Interviewer: The target is a DUF3052 domain-containing protein: MNQTASEKAEEFGFRAGDLVQEWLWDDDVDDTIRENIETLTGEELVDEEYDSAVDGAIIWWRDGDDEDGLSDTIMDAYAVLGQDGPLWVLTPKPGRDGAPGANTVQNASKTAGMNASTPLTVSSDWNGIRLRAFGKSSNR

The starting design is a 77-residue minibinder: PPPRREPVDPAAEIPEVFAKFLRAGREAGLGPRGIALLRAAIEEFERRNPNVSRRRFALGRLKLRRAVRRLVALYAQ

Computed backbone of the complex, before any changes:
Amino acid sequence: MNQTASEKAEEFGFRAGDLVQEWLWDDDVDDTIRENIETLTGEELVDEEYDSAVDGAIIWWRDGDDEDGLSDTIMDAYAVLGQDGPLWVLTPKPGRDGAPGANTVQNASKTAGMNASTPLTVSSDWNGIRLRAFGKSSNR
Amino acid sequence: PPPRREPVDPAAEIPEVFAKFLRAGREAGLGPRGIALLRAAIEEFERRNPNVSRRRFALGRLKLRRAVRRLVALYAQ
Repeated sequence: MNQTASEKAEEFGFRAGDLVQEWLWDDDVDDTIRENIETLTGEELVDEEYDSAVDGAIIWWRDGDDEDGLSDTIMDAYAVLGQDGPLWVLTPKPGRDGAPGANTVQNASKTAGMNASTPLTVSSDWNGIRLRAFGKSSNR
Repeated sequence: PPPRREPVDPAAEIPEVFAKFLRAGREAGLGPRGIALLRAAIEEFERRNPNVSRRRFALGRLKLRRAVRRLVALYAQ
């Protein structure tokens, strides 16, 4: 079964016109994920230095980034996120370089006041975990 | 439209980023002792990270930004 770029990006909950912030990009990310999001939204991703409200966010997280708390980064990303905006943590799959421990994202999300989904496959090398604020209901 | 994300070469950006943080500290009201502490933190970051990937550079910038906020809270009175 083949999905279009827009259909794959819609699984993140992003929409046309959304401004999506990208945290902790590096050359190890999956460019197809980035390209699918930009194709759906029609906007380029903005980085951590963008200082205004955004409609969605992705955080690329790998084991070894421990000097910054993941919870701190989640809180920073959430602080500028529009109401009900999708927030995702993207991690290498178990067994890949940089895969975090099994509970790392769940624990950091709880500290940041958010519920984490179960990990979802988003590419051959990457999982995604969707975060939602405690007690919130959203149709995004 | 919102500003586009620009590609960055970390080695080319280091001096400007550090000038930006020193300026932000002064604008937020850090006195001479606070500025000296901020400069020491910036110098330590440089010493520990001479050849960094883009994500480690971004992490360092976020840590410096959080440190500036803490120093301002402690020393701007």

Where do they meet?

Designer: Every structure and binding effect here is computed rather than measured. The target site is mostly acidic loops, with D26, E48, E49 and D65 around a hydrophobic stretch, W23, L24 and W25. The binder faces it with its arginine-rich third helix and N-terminal loop.

Interviewer: The first step is R54N, in helix 3. Does the binder hold on any differently?

Designer: Yes, it is predicted to lose hold, so the start remains the current lead. R54 rests against target W25. Asparagine may give up that packing, though the variant cannot be placed reliably.

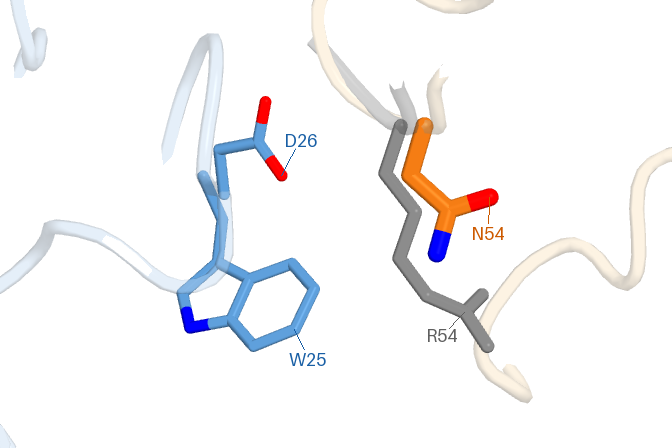
R54N overlaid on the earlier pose near target W25 and D26, with the old side chain gray, the new one orange and target residues blue. Only one of the repeated predictions is pictured each time, with dashes for its possible hydrogen bonds; a bond that most other predictions lack is treated as absent in the text.

Interviewer: Would I35M, in helix 2, bind better or worse?

Designer: Better, by prediction, and it becomes the current lead. Neither side chain makes steady contact with the target, so the contacts don't explain the gain.

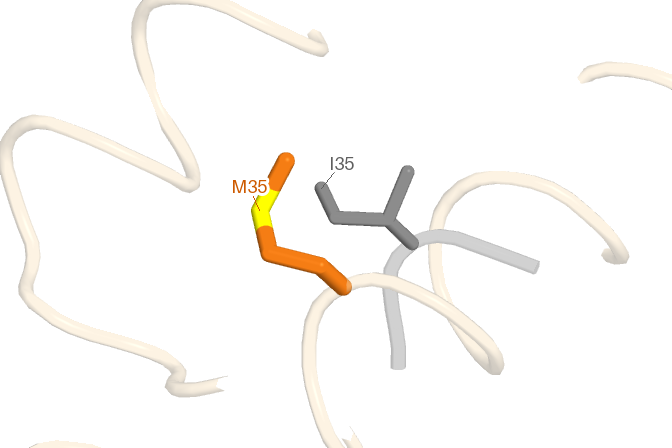
I35M, with no target residue close enough to draw.

Interviewer: Could L62F, in helix 3, cost some grip?

Designer: Yes, the predicted grip loosens greatly. L62 sits against target W23 and E48, while the variant has no dependable pose. A rigid aromatic ring may be too bulky there.

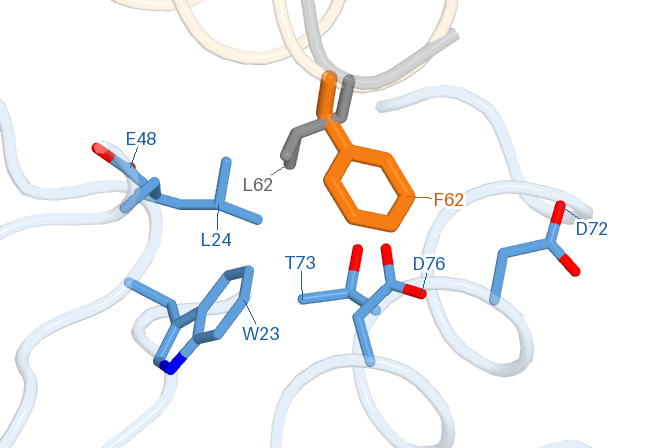
L62F overlaid on the earlier pose near target W23, L24 and E48.

Interviewer: Does swapping in R54D change the hold?

Designer: Yes, the computed hold is far weaker. In the current lead, R54 packs against target W25 and also forms salt bridges with D47 and E48. The variant's placement is uncertain, but those acids would probably repel aspartate.

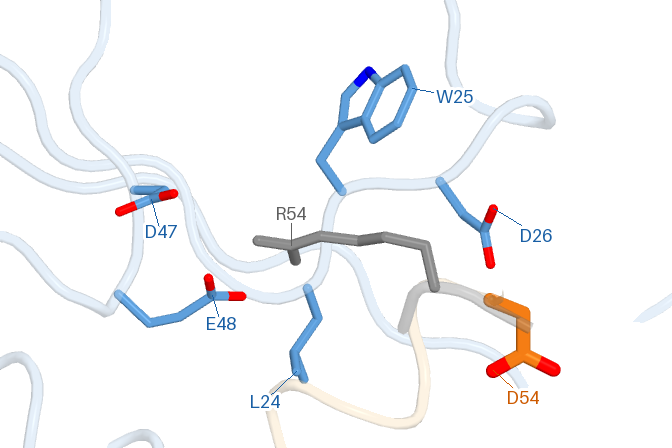
R54D overlaid on the earlier pose near target W25, D47 and E48.

Interviewer: And would R54T bind better or worse?

Designer: Far better in the prediction, and it joins I35M in the current lead. Threonine gives up the salt bridges, keeps the packing against target W25 and adds a backbone hydrogen bond to D26. Binder R5 gains a hydrogen bond to target E22's backbone and a salt bridge with E48. Binder S53 loses its hydrogen bond to target D26, and binder K63 its packing against target D66. Since asparagine and aspartate both fare worse, threonine's branched shape may matter more than shortness alone.

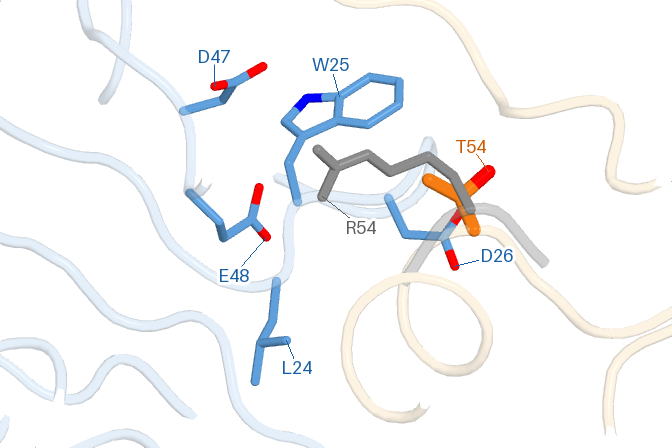
R54T beside target W25, D26, D47 and E48.

Interviewer: Could R65K, in helix 3, weaken the grip?

Designer: No, the modelled grip stays about the same, and the lead keeps arginine. R65 hydrogen-bonds to target E48's backbone and pairs with D76, whereas lysine only grazes E48. Those bonds seem dispensable, at least with the positive charge retained.

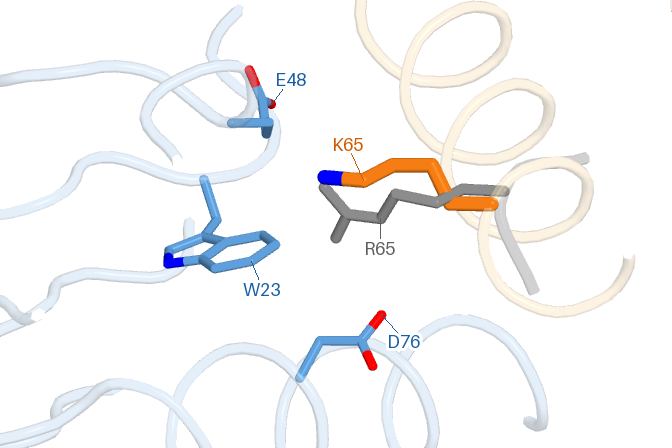
R65K beside target W23, E48 and D76.

Interviewer: With R56D, also in helix 3, is the hold any different?

Designer: Yes, it is predicted to fall sharply. R56 hydrogen-bonds to the backbone of target G64. No clear pose emerges for the variant, but aspartate plausibly loses that bond and brings negative charge near target D26 and D65.

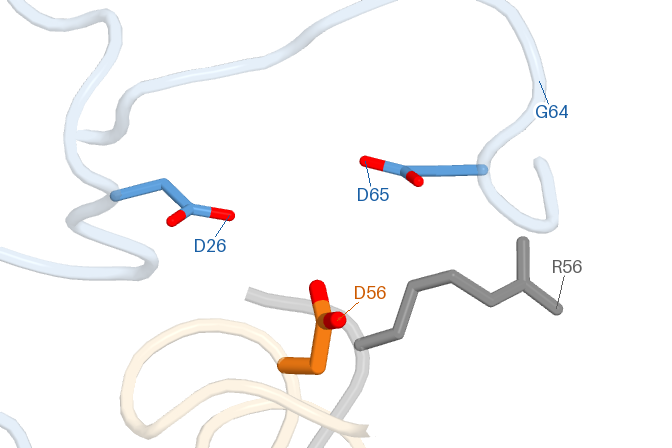
R56D overlaid on the earlier pose near target D26, G64 and D65.

Interviewer: Next door, would R55I bind better or worse?

Designer: Far worse, as computed, with no trustworthy pose. R55 lies against target L24, D26 and R62, makes a backbone hydrogen bond to D26, and forms salt bridges with D26 and D65. Isoleucine cannot form those bridges, which likely outweighs any relief from repulsion by target R62.

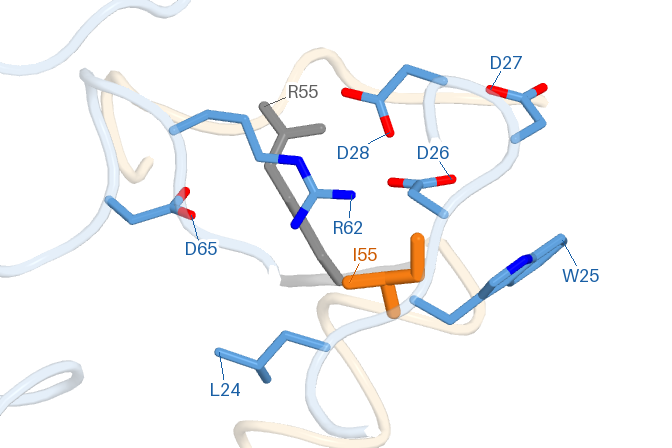
R55I overlaid on the earlier pose near target D26, R62 and D65.

Interviewer: Could F18R, in helix 1, cost the binder grip?

Designer: No, the predicted grip tightens, and the mutation is carried forward with I35M and R54T. Neither residue touches the target steadily. Elsewhere, binder R4 gains packing and a salt bridge with target D31, while binder R65 loses its bridge to target D76. Extra positive charge may suit this acidic target, but any effect appears indirect.

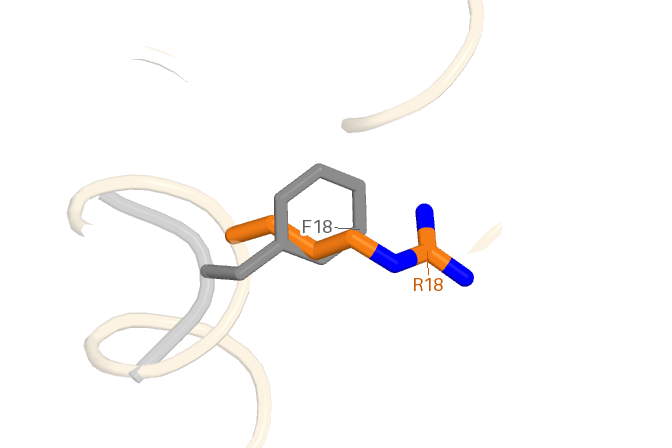
F18R, with no target residue near enough to show.

Interviewer: Does S53K, in the loop before helix 3, alter the hold?

Designer: Yes, the binder is expected to hold far less well. Serine only brushes target D26, and lysine finds no steady partner. Binder R4, L59 and R61 lose packing against target D31, G69 and E49, respectively. Perhaps a long side chain here disturbs how the binder sits, despite its positive charge.

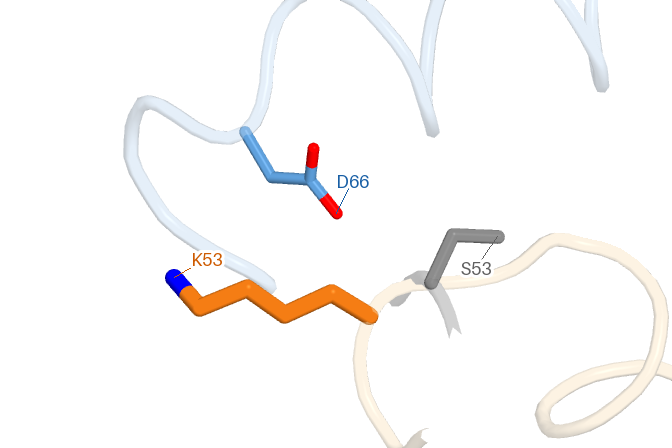
S53K near target D66, with the old binder overlaid on the new pose.

Interviewer: Would L62Y bind better or worse than the current lead?

Designer: Predicted binding is far worse. Tyrosine keeps leucine's contacts with target W23 and E48, adds L24, T73 and D76, and hydrogen-bonds to D76. But the pose shifts: binder R4 loses its packing and bridge with target D31, and binder L59 leaves target G69. Together with L62F, this suggests that an aromatic ring doesn't fit the existing arrangement.

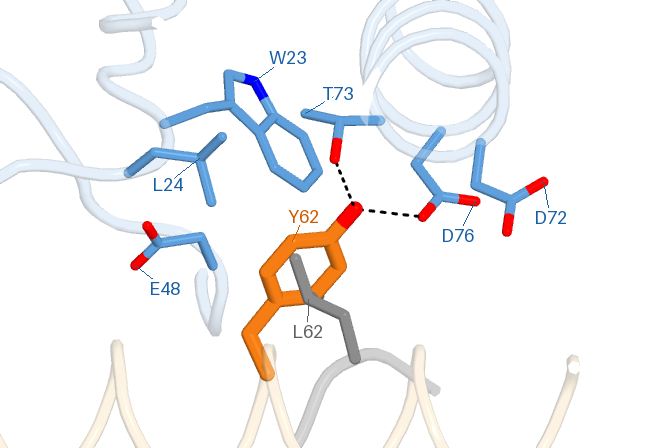
L62Y beside target W23, L24, E48, T73 and D76.

Interviewer: Could R55V loosen the grip?

Designer: Yes, greatly, according to the prediction, and the pose is unresolved. Like isoleucine, valine cannot replace arginine's salt bridges with target D26 and D65, which again points to a need for reach and positive charge.

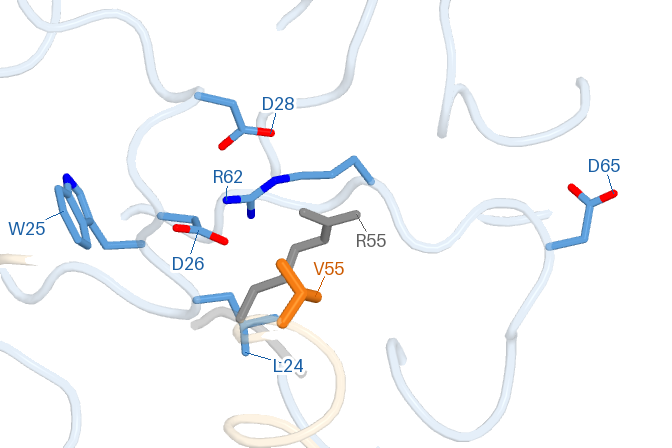
R55V beside target D26, R62 and D65.

Interviewer: If we put P3K into the N-terminal loop, does the hold change?

Designer: Not really; it is computed to be much the same, so proline stays. P3 has no steady contact, while lysine makes a backbone hydrogen bond to target E44, and binder T54 gains packing against target D26. A bond from a possibly flexible tail may be worth little.

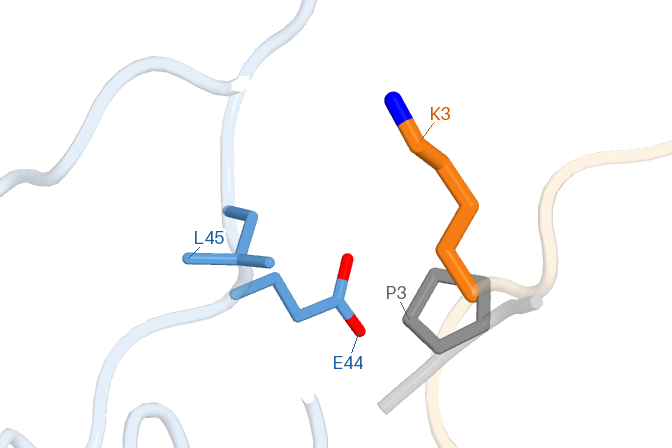
P3K beside target E44 and L45.

Interviewer: Would R56W bind better or worse?

Designer: Worse, by prediction. In this lead R56 only skims target G64 and D65, and tryptophan makes no lasting contact. Binder S53 regains its hydrogen bond to target D26, but binder L59 loses target W61. With aspartate also unfavorable here, arginine's charge may be what counts.

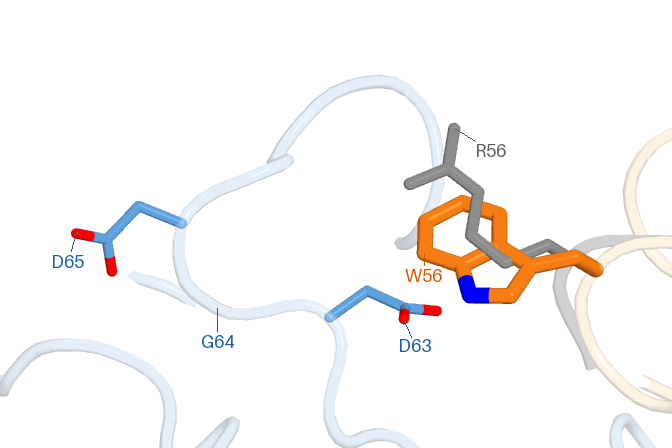
R56W near target D63, G64 and D65.

Interviewer: Could L59A, in helix 3, cost any grip?

Designer: No, the expected grip is about the same, and the lead is unchanged. Leucine nestles against target L24, W61, D65 and G69, while alanine hardly reaches L24. Binder R4 also loses packing against target D31. The contacts don't explain why these losses are tolerated.

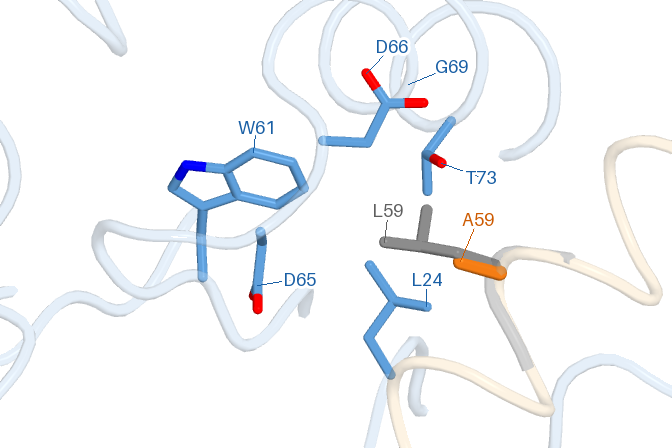
L59A beside target L24, W61, D65 and G69.

Interviewer: Does R61Q, on the same helix, make a difference to the hold?

Designer: Not really, as modelled, so arginine stays. Its packing and salt bridge with target E49 dwindle to a light touch with glutamine. Binder R69 gains a bridge to target D76, which may compensate.

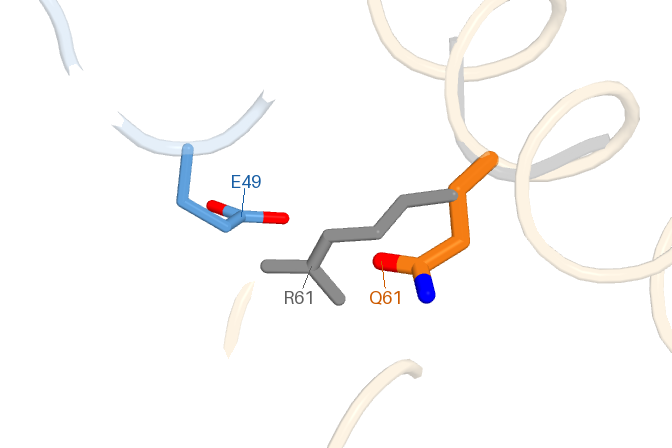
R61Q beside target E49.

Interviewer: Would P2Y, in the N-terminal loop, bind better or worse?

Designer: Neither; predicted binding is about the same, and the mutation isn't kept. Tyrosine packs against target E44, which proline scarcely meets, but binder R5 loses its hydrogen bond to target E22's backbone. The changes may cancel.

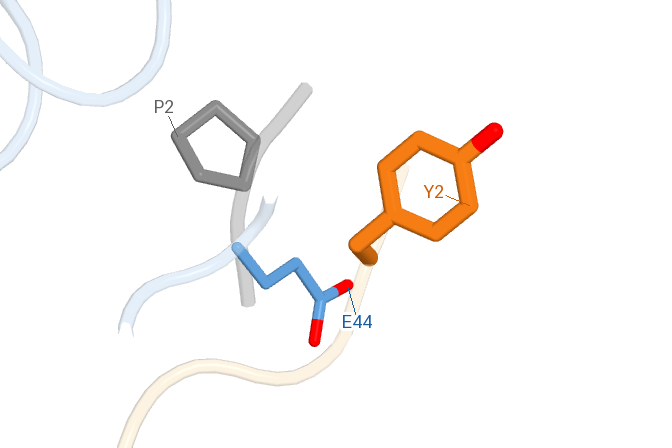
P2Y near target E44, with the old binder overlaid on the new pose.

Interviewer: Which design ranks highest overall?

Designer: The one carrying F18R, I35M and R54T. It is predicted to bind far better than the start, with a confidently modelled interface: PPPRREPVDPAAEIPEVRAKFLRAGREAGLGPRGMALLRAAIEEFERRNPNVSTRRFALGRLKLRRAVRRLVALYAQ

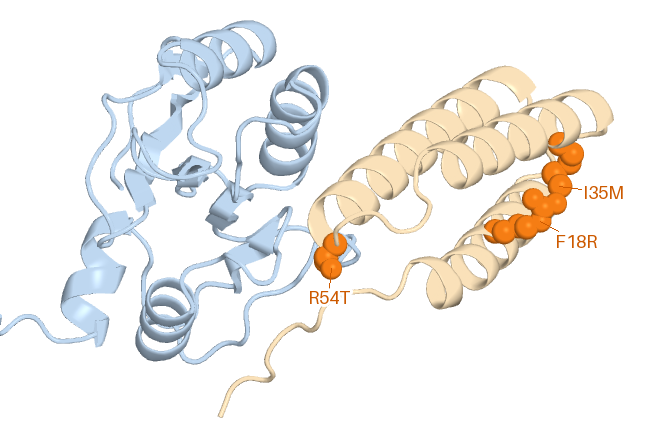
The final complex, with the target pale blue, the binder pale orange and side chains that differ from the start as orange spheres.

Interviewer: So what does this target want from a binder?

Designer: The predictions favor a helix that combines close fit with well-placed positive charge. They prefer threonine at binder position 54, against target W25 and D26; arginine at 55, bridging target D26 and D65; arginine at 56, near target G64 and D65; and leucine at 62, against target W23 and E48. Away from the interface, they favor binder R18 and M35.

Binder positions 2, 3, 59, 61 and 65 each tolerate the single substitution considered, without benefit. The predictions argue against lysine at 53, asparagine or aspartate at 54, branched hydrophobic residues at 55, aspartate or tryptophan at 56, and aromatic rings at 62, even when the ring adds contacts.